Antibody Fv design against an Enterobacterales immunity protein

The target was an immunity protein from Enterobacterales: MIDLDRLAKEENISDVIAFLVRGEGGFGYPQMDRFFSRHNFSVIGNGEFIRVFEQLRQNGIVVWGDKMLVKKGPNWKEPKFVTEKKYGIE

The starting Fv, numbered sequentially along each chain (H: marks heavy-chain residues, L: light-chain residues, and target residues have no prefix), was: VH: EVKLEESGGGLVQPGGSMKLSCVASGFPSGYKQFNWVRQSPEKGLEWVAEILLFPDEDVTYYAESVKGRFTISSDKSKRSVYLQMNNLRAEDTGIYFCSLGSSIFQYWGQGTLVTVSS VL: QAVVTQESALTTSPGETVTLTCRSSTGAVTDSNYANWVQEKPDHLFTGLIGGTDNRIPGVPARFSGSLIGDKAALTITGAQTDDEAIYFCALYLGTDLVFGGGTKLTVL

Computed backbone of the complex, before any changes:
Amino acid sequence: MIDLDRLAKEENISDVIAFLVRGEGGFGYPQMDRFFSRHNFSVIGNGEFIRVFEQLRQNGIVVWGDKMLVKKGPNWKEPKFVTEKKYGIE
Amino acid sequence: EVKLEESGGGLVQPGGSMKLSCVASGFPSGYKQFNWVRQSPEKGLEWVAEILLFPDEDVTYYAESVKGRFTISSDKSKRSVYLQMNNLRAEDTGIYFCSLGSSIFQYWGQGTLVTVSS
Amino acid sequence: QAVVTQESALTTSPGETVTLTCRSSTGAVTDSNYANWVQEKPDHLFTGLIGGTDNRIPGVPARFSGSLIGDKAALTITGAQTDDEAIYFCALYLGTDLVFGGGTKLTVL
């Protein structure tokens, strides 16, 4: 079982966002907001999530898909905590 | 064309168990955020549970009223989402819908009726 | 306990513009509440209309639009049709939960 509270709180928000979209088809933006609201609310409350998300979009790490879908962008790369198997994620 | 079809509802006694199924077809890539919602005359529409489908492990969330009694799960090979309901109470009576979409409630099934009565 | 409030019933006529509203007991509705609008027709036929305040779901007629008006989410039907007669629910993310309003019964006469 992945420790999502630890993951969301200890890792860079940018890496967590990259993780959420890594599956085929991406991830819904409202569900991404709710993921942080559930596992690390401080980054929602202080506006950091919105700022980091826009930065990732401007840098091509993520892109908008159809409607509120978020997909991997051309500059997306596997988050370091995944490649290091920190949480047992492959 | 996205289609959702619920099944498994019926009559059950209080304290009993029931498993609902939702079969999804034609859903677009990225619409892997499923919800169970129930409708009753007394409470109207009520969110019950959410599942986020990740390649490694699904993530689940529950309304407080069902936490510890209900379990949402998936079988990706069957394009199915399930709701296992244990220790059922009269107030769990209602029509249960599965719904999905990146905008939360984009697509809905037809519903399956659950009646909890002695 | 957060409550989402909608008009219980509204009546309009074919061709008219009607606006349904959705209010939260916790404060003003913003884009961060991701307002959803859902149509219910007999018998328990639910269809998503709008998500994330103003994003029309594919296949939904252009006469349906979503917005924020003051402290509320709003669904506007521009040029109502007789088959728009239905119950309309809104849902909001309030905290970590999704909360539905009680629904507005729209009659088109």
């Amino acid at each position: 079982m992945i420790d999502l509270d630890r993951l969301a709180k200890e890792e860079n928000i940018s890496d967590v966002i990259a993780f959420l979209v890594r599956g085929e088809g991406g991830f819904g933006y409202p569900q991404m907001d709710r993921f942080f609201s559930r596992h690390n609310f401080s980054v929602i409350g202080n506006g950091e999530f919105i700022r980091v998300f826009e930065q990732l979009r401007q840098n091509g790490i993520v892109v908008w898909g159809d409607k509120m879908l978020v997909k991997k962008g051309p500059n997306w790369k596997e988050p370091k905590f995944v490649t290091e198997k920190k949480y047992g994620i492959e | 064309e996205v289609k959702l079809e619920e099944s498994g509802g019926g009559l059950v006694q209080p304290g009993g168990s029931m498993k609902l199924s939702c079969v999804a077809s034609g859903f677009p890539s990225g619409y892997k955020q499923f919800n169970w919602v129930r409708q009753s005359p007394e409470k109207g529409l009520e969110w019950v549970a959410e599942i986020l489908l990740f390649p490694d492990e699904d993530v689940t969330y529950y309304a407080e009223s069902v936490k510890g009694r209900f379990t949402i799960s998936s079988d990706k090979s069957k394009r199915s989402v399930y709701l296992q309901m244990n220790n059922l109470r009269a107030e769990d009576t209602g029509i249960y819908f599965c719904s999905l979409g990146s905008s939360i409630f984009q697509y809905w099934g037809q519903g399956t009726l659950v009646t909890v009565s002695s | 306990q957060a409550v989402v409030t909608q008009e219980s019933a509204l009546t309009t006529s074919p061709g008219e513009t009607v606006t349904l509203t959705c209010r939260s007991s916790t404060g003003a509705v913003t884009d961060s509440n991701y307002a959803n609008w859902v149509q219910e027709k007999p018998d328990h036929l639910f269809t998503g209309l709008i998500g994330g305040t103003d994003n029309r779901i594919p296949g939904v007629p252009a006469r349906f639009s979503g917005s924020l008006i003051g402290d509320k989410a709003a669904l506007t039907i521009t040029g109502a049709q007789t088959d728009d007669e239905a119950i309309y629910f809104c849902a909001l993310y309030l905290g970590t939960d999704l909360v539905f309003g009680g629904g507005t019964k729209l009659t088109v006469l």

All structures and binding outcomes described here were predicted by computation, not measured.

The first candidate put asparagine in place of H:Leu52, serine in place of H:Gly101 and lysine in place of L:Tyr34. It ranked far lower than the starting design, which remained the template, the best design so far. In the template, H:Leu52 lay against Phe27 and Gln31, the H:Gly101 backbone hydrogen-bonded to Gln31, and L:Tyr34 covered Tyr29, Pro30 and Met68 while hydrogen-bonding to Asp33. The candidate could not be placed reliably on the target, so its own contacts were unknown.

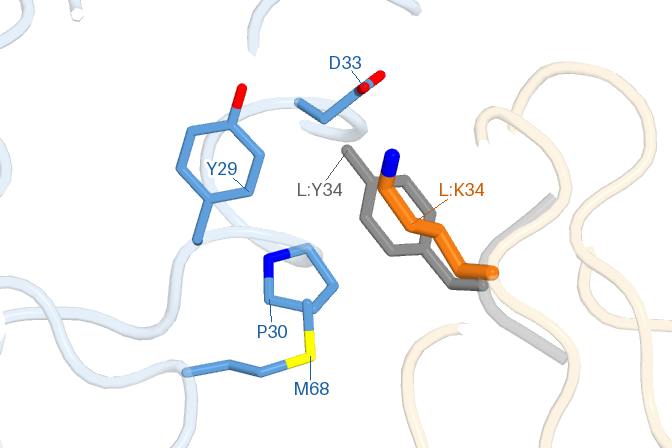
Lysine (orange) in place of L:Tyr34 (gray), with target residues Tyr29, Pro30, Asp33 and Met68 (blue). Only one of the repeated predictions is pictured each time, with dashes for its possible hydrogen bonds; the discussion ignores those that don't recur across predictions.

With tyrosine in place of H:Gly30, isoleucine in place of H:Gln33 and glutamine in place of L:Tyr34, the next candidate came out far behind in the prediction. It too lacked a dependable binding mode. A ring at H:30 may have crowded the target loop around Gly25, and glutamine at L:34 offered no aromatic face for Pro30.

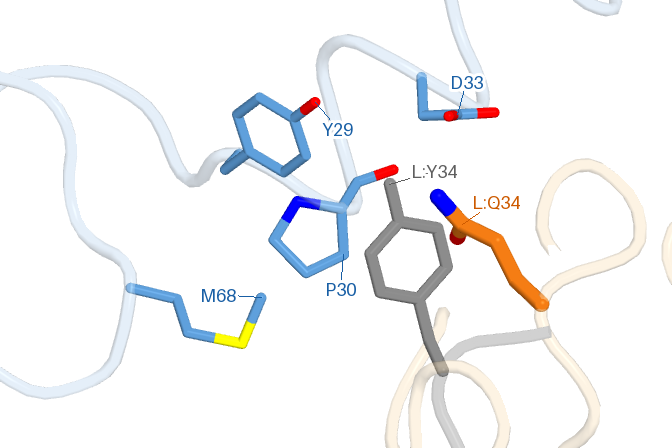
Glutamine in place of L:Tyr34, shown with Tyr29, Pro30, Asp33 and Met68.

Phenylalanine in place of H:Glu57 and glycine in place of L:Thr96 gave a candidate predicted to bind far more tightly. The glutamate had touched Met1 and hydrogen-bonded to the Ile2 backbone, whereas the phenylalanine sat among Ile2, Phe19 and Ile89, a nonpolar patch that probably suited a ring better than a charge. At L:96, packing against Arg38 gave way to a backbone hydrogen bond with it. The binder also shifted, bringing H:Ser103 into hydrogen bonds with Gln31 and the Met68 backbone. This candidate became the template.

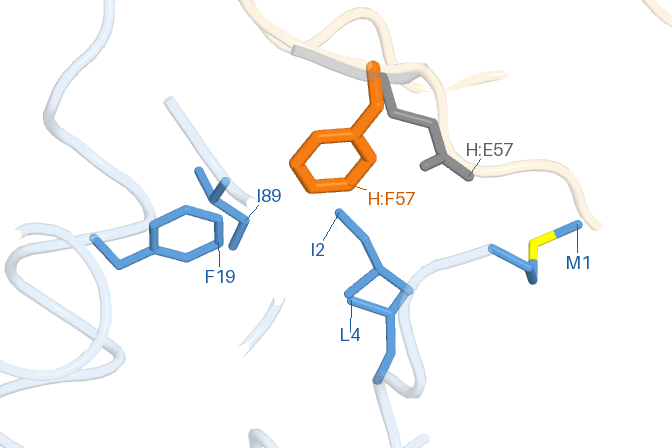
Phenylalanine in place of H:Glu57, shown with Met1, Ile2, Leu4, Phe19 and Ile89.

A candidate carrying isoleucine in place of H:Val59, arginine in place of H:Ile104 and phenylalanine in place of L:Tyr34 ranked far lower. No trustworthy complex emerged. Phenylalanine lacked the hydroxyl that had bonded to Asp33, and arginine brought positive charge to a position that had rested on Pro30, Lys67 and Met68. Either could have contributed, as could the extra bulk at H:59 beside Leu4.

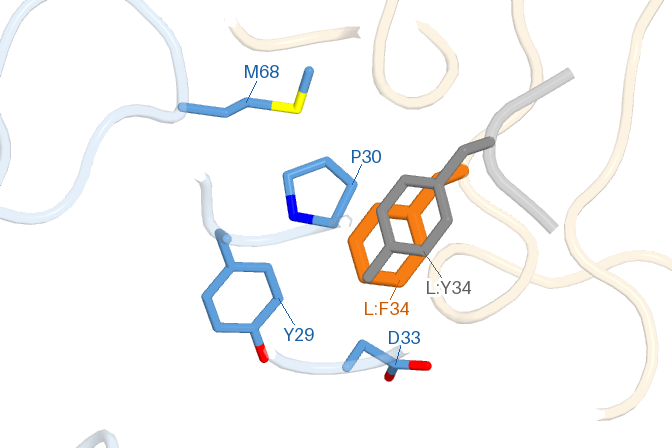
Phenylalanine in place of L:Tyr34, shown with Tyr29, Pro30, Asp33 and Met68.

Isoleucine in place of H:Phe54, paired with tyrosine in place of H:Ile104, was predicted to weaken binding. Position H:54 kept Phe27 and exchanged Leu20 for Phe19. The tyrosine held on to Lys67 but lost Pro30 and Met68, and its neighbor H:Ser103 lost hydrogen bonds to Gln31 and Lys67. Despite some gains elsewhere, this suggested that a large ring at H:104 fitted poorly and disturbed CDR-H3.

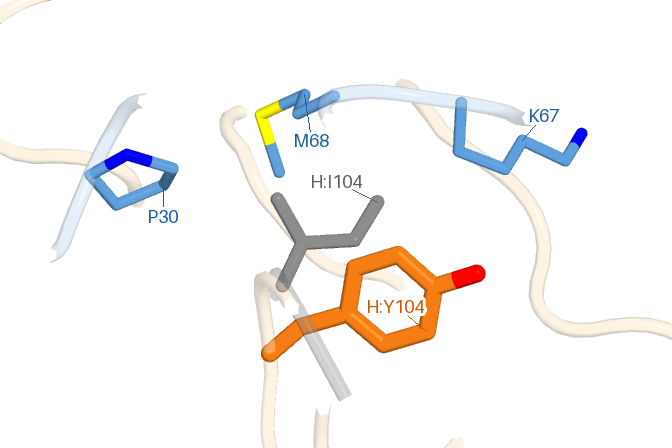
Tyrosine in place of H:Ile104, shown with Pro30, Lys67 and Met68.

Next came serine in place of H:Asp56, asparagine in place of H:Phe57 and glutamate in place of H:Ser103, which fell far behind in the prediction. The candidate's position on the target was uncertain. It had given up the carboxylate that paired with Arg22, the ring in the Ile2 patch and the small hydroxyl side chain that bonded to the backbone of Lys67 and Met68, all plausible costs.

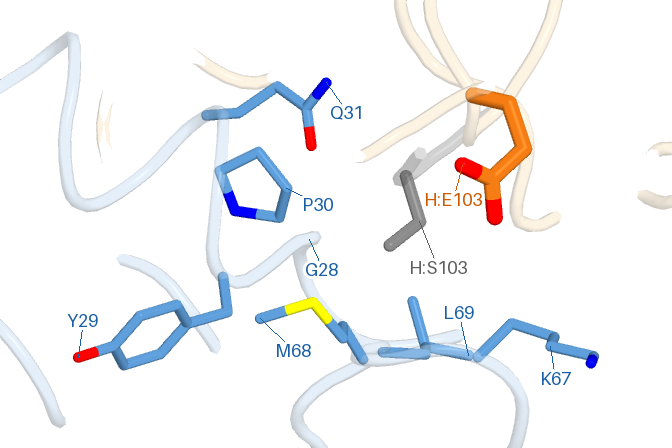
Glutamate in place of H:Ser103, shown with Gly28 through Gln31 and Lys67 through Leu69.

Threonine in place of H:Gln33, leucine in place of H:Ile104 and tryptophan in place of L:Tyr93 together ranked higher and were carried into the new template. The threonine only grazed Gln31 and Arg34, to which the glutamine had hydrogen-bonded. The leucine kept Lys67 and Met68 but not Pro30, and the tryptophan lay against Arg34 as the tyrosine had. Its broader ring may have suited the arginine's flat, charged group, but the contacts did not clearly explain the gain.

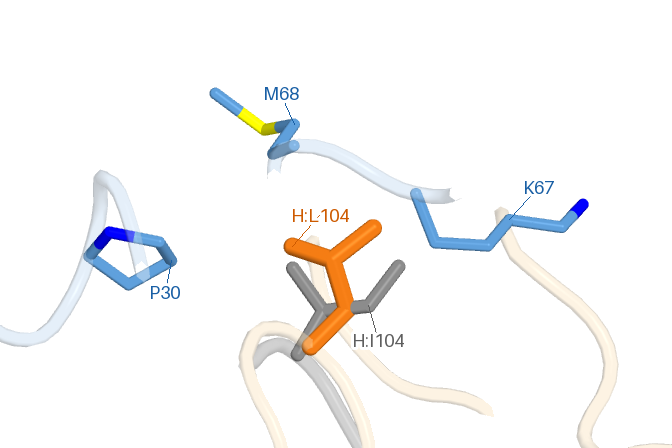
Leucine in place of H:Ile104, shown with Pro30, Lys67 and Met68.

The candidate with glutamine in place of H:Gly30, asparagine in place of H:Ser103 and serine in place of H:Phe105 was predicted to bind far more weakly. The glutamine reached Gly25 and Leu69, but the asparagine merely rested on Met68, without the hydrogen bonds H:Ser103 had made to Gln31 and the backbone of Lys67 through Leu69. Position H:105 lost Lys67, and H:Leu104 lost Lys67 and Met68. The loosening of CDR-H3 probably outweighed the new contacts.

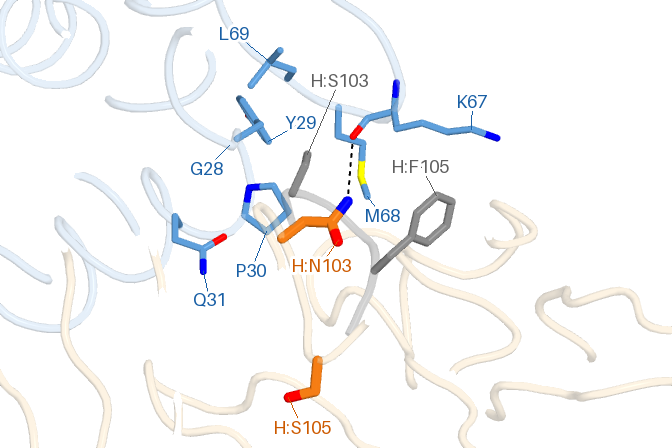
Asparagine in place of H:Ser103 and serine in place of H:Phe105, shown with Gly28 through Gln31 and Lys67 through Leu69.

Putting phenylalanine in place of H:Leu52, threonine in place of L:Ser32 and serine in place of L:Asn55 left the candidate far behind in the prediction. Local contacts explained little, since H:52 still met Phe27 and both light-chain positions stayed marginal. The damage may have been indirect, as H:Ser103 lost its bond to Gln31 and H:Leu104 came away from Lys67 and Met68.

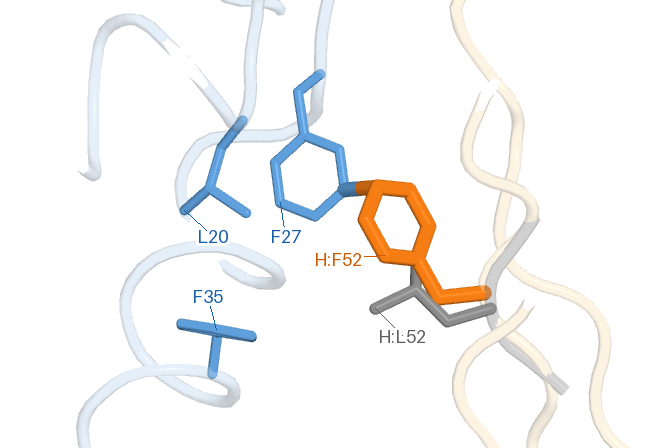
Phenylalanine in place of H:Leu52, shown with Leu20, Phe27 and Phe35.

Another candidate combined phenylalanine in place of H:Lys32, tyrosine in place of H:Phe105 and histidine in place of L:Asn55, and ranked far lower. The lysine had lain along Phe27 and donated a hydrogen bond to the Glu24 backbone, whereas phenylalanine, with no side-chain donor, made no lasting contact. The tyrosine at H:105 also lost hold of Lys67. The histidine's new contact with Met68 apparently did not compensate.

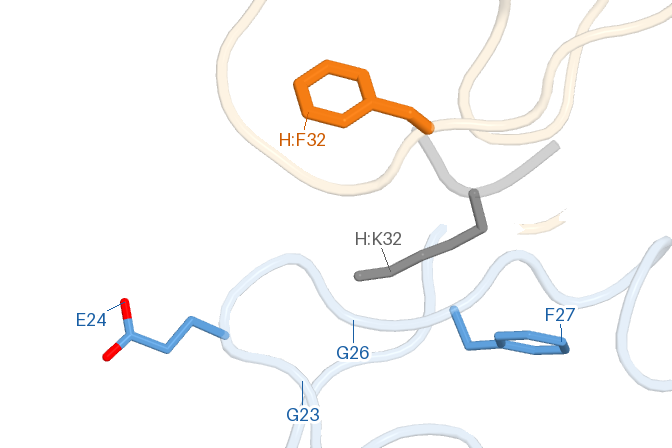
Phenylalanine in place of H:Lys32, shown with Gly23, Glu24, Gly26 and Phe27.

Asparagine in place of H:Gly30, lysine in place of H:Asp56 and arginine in place of H:Leu104 led to far weaker predicted binding. The complex could not be modelled with confidence. Charge repulsion was a likely factor, because H:Asp56 had formed a salt bridge with Arg22 and H:Leu104 had lain against Lys67, so both new positive charges would have faced positive target residues.

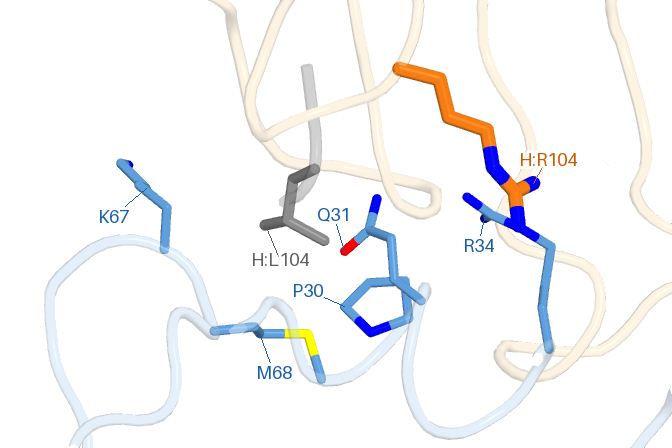
Arginine in place of H:Leu104, shown with Pro30, Gln31, Arg34, Lys67 and Met68.

A light-chain pair, asparagine in place of L:Ser32 and aspartate in place of L:Asn55, came out far behind in the prediction. Position L:32 remained peripheral, while the aspartate made closer contact with Lys67 without forming a salt bridge. Meanwhile H:Ser103 and H:Leu104 both let go of Lys67, and H:Ser103 also lost Gln31. Engaging the lysine from the light chain may have come at the expense of CDR-H3.

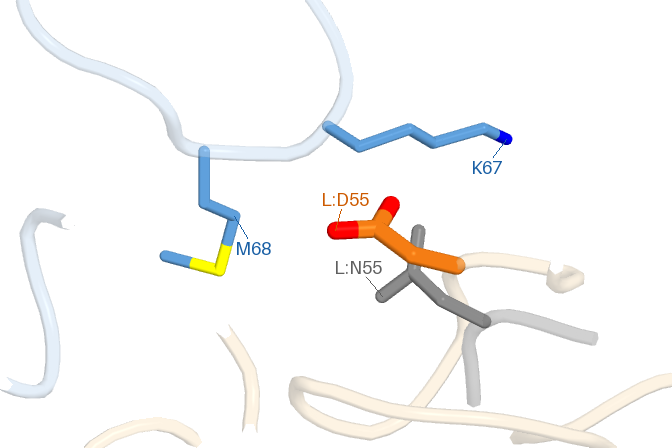
Aspartate in place of L:Asn55, shown with Lys67 and Met68.

With leucine in place of H:Gly30 and arginine in place of L:Tyr34, the candidate ranked far lower. The leucine reached Leu69, and the arginine formed a salt bridge with Asp33 but gave up the tyrosine's contact with Pro30. The binder moved, separating H:Leu104 from Lys67 and Met68. A complementary charge was seemingly not enough to offset the lost packing.

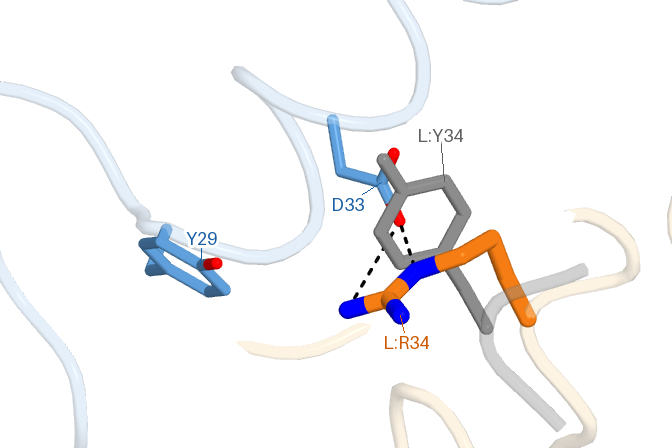
Arginine in place of L:Tyr34, shown with Tyr29 and Asp33.

Threonine in place of H:Phe105 and alanine in place of L:Tyr34 produced a candidate predicted to bind far more weakly. The threonine did not keep the contact with Lys67, and the alanine only brushed Pro30, with no bond to Asp33. The binder shifted and H:Ser103 lost bonds to Gln31 and Lys67, suggesting that one or both rings had helped to seat CDR-H3.

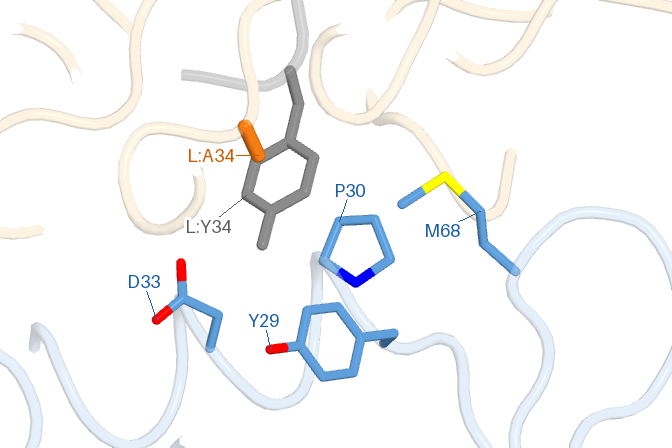
Alanine in place of L:Tyr34, shown with Tyr29, Pro30, Asp33 and Met68.

A candidate bearing leucine in place of H:Pro55, serine in place of L:Tyr34 and valine in place of L:Trp93 fell far behind in the prediction. Firm contacts became faint at each site: H:55 with Gly23, L:34 with Pro30 and Asp33, and L:93 with Arg34. The binder's placement changed as well. Serine retained a hydroxyl but was probably too short to deliver it to Asp33.

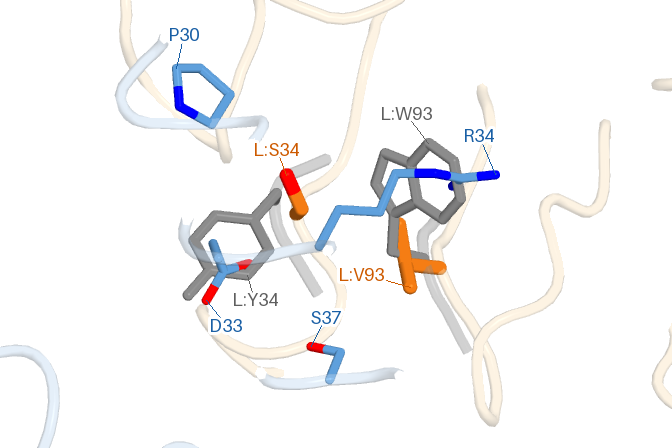
Serine in place of L:Tyr34 and valine in place of L:Trp93, shown with Pro30, Asp33, Arg34 and Ser37.

Leucine in place of H:Phe54, aspartate in place of H:Gly101 and aspartate in place of L:Asn33 came out ahead in the prediction, and this candidate became the template. Where the glycine had made no stable contact, H:Asp101 formed a salt bridge with Arg34. The leucine only skimmed Phe19, Leu20 and Phe27, which the ring had pressed against, and L:Asp33 did not engage the target. Elsewhere, H:Phe57 gained Leu4 and H:Asp56 gained Ile89. The salt bridge was a plausible source of the gain, though no candidate isolated it.

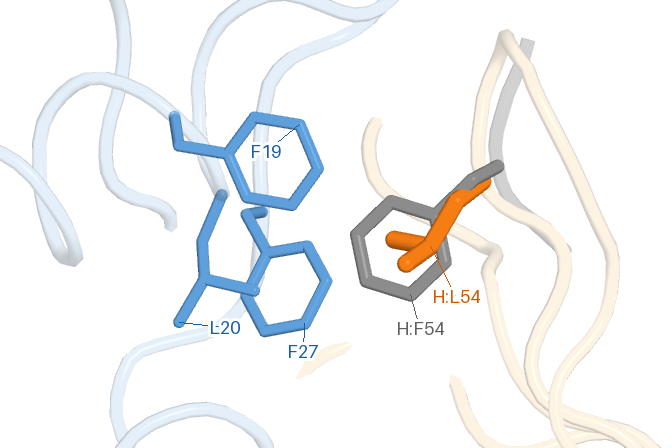
Leucine in place of H:Phe54, shown with Phe19, Leu20 and Phe27.

That template was the best design overall, ranking far higher than the start, with a confidently predicted interface. It carried H:Thr33, H:Leu54, H:Phe57, H:Asp101, H:Leu104, L:Asp33, L:Trp93 and L:Gly96, and its sequence was: VH: EVKLEESGGGLVQPGGSMKLSCVASGFPSGYKTFNWVRQSPEKGLEWVAEILLLPDFDVTYYAESVKGRFTISSDKSKRSVYLQMNNLRAEDTGIYFCSLDSSLFQYWGQGTLVTVSS VL: QAVVTQESALTTSPGETVTLTCRSSTGAVTDSDYANWVQEKPDHLFTGLIGGTDNRIPGVPARFSGSLIGDKAALTITGAQTDDEAIYFCALWLGGDLVFGGGTKLTVL

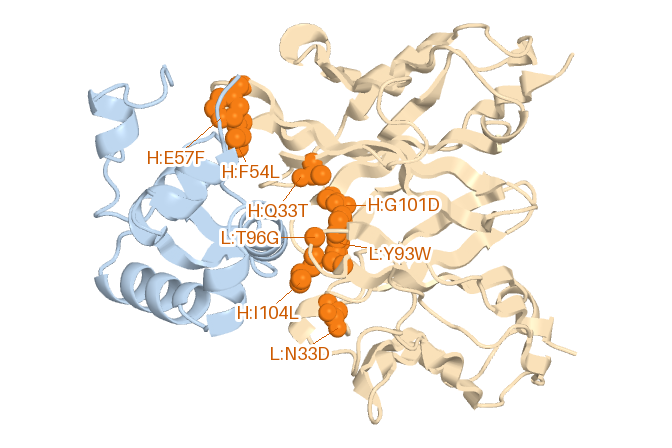
The final complex, with the target in pale blue, the binder in pale orange and side chains that differ from the start as orange spheres.

Because substitutions always came in groups, preferences at single positions remained inferences. The predictions favored acidic side chains opposite the target's arginines: H:Asp56 at Arg22, H:Asp101 at Arg34, and H:Glu50 at Arg34 and Arg38. Around these, they favored aromatic rings at L:93 against Arg34 and at H:61 against Arg38 and His39, with glycine at L:96 bonding to Arg38 through its backbone. Nonpolar surfaces were best met by phenylalanine at H:57, among Ile2, Leu4, Phe19 and Ile89, and by leucine at H:52 on Phe27, where H:Lys32 also lay while bonding to the Glu24 backbone.

The predictions further favored tyrosine at L:34, offering a ring to Pro30 and a hydroxyl to Asp33, and a CDR-H3 held against Lys67 through Leu69 by serine at H:103, an aliphatic side chain at H:104 and phenylalanine at H:105. They disfavored combinations that replaced L:Tyr34, H:Gly30 or L:Asn55, put positive charge at H:56 or H:104, or gained a peripheral contact while loosening the hold of CDR-H3.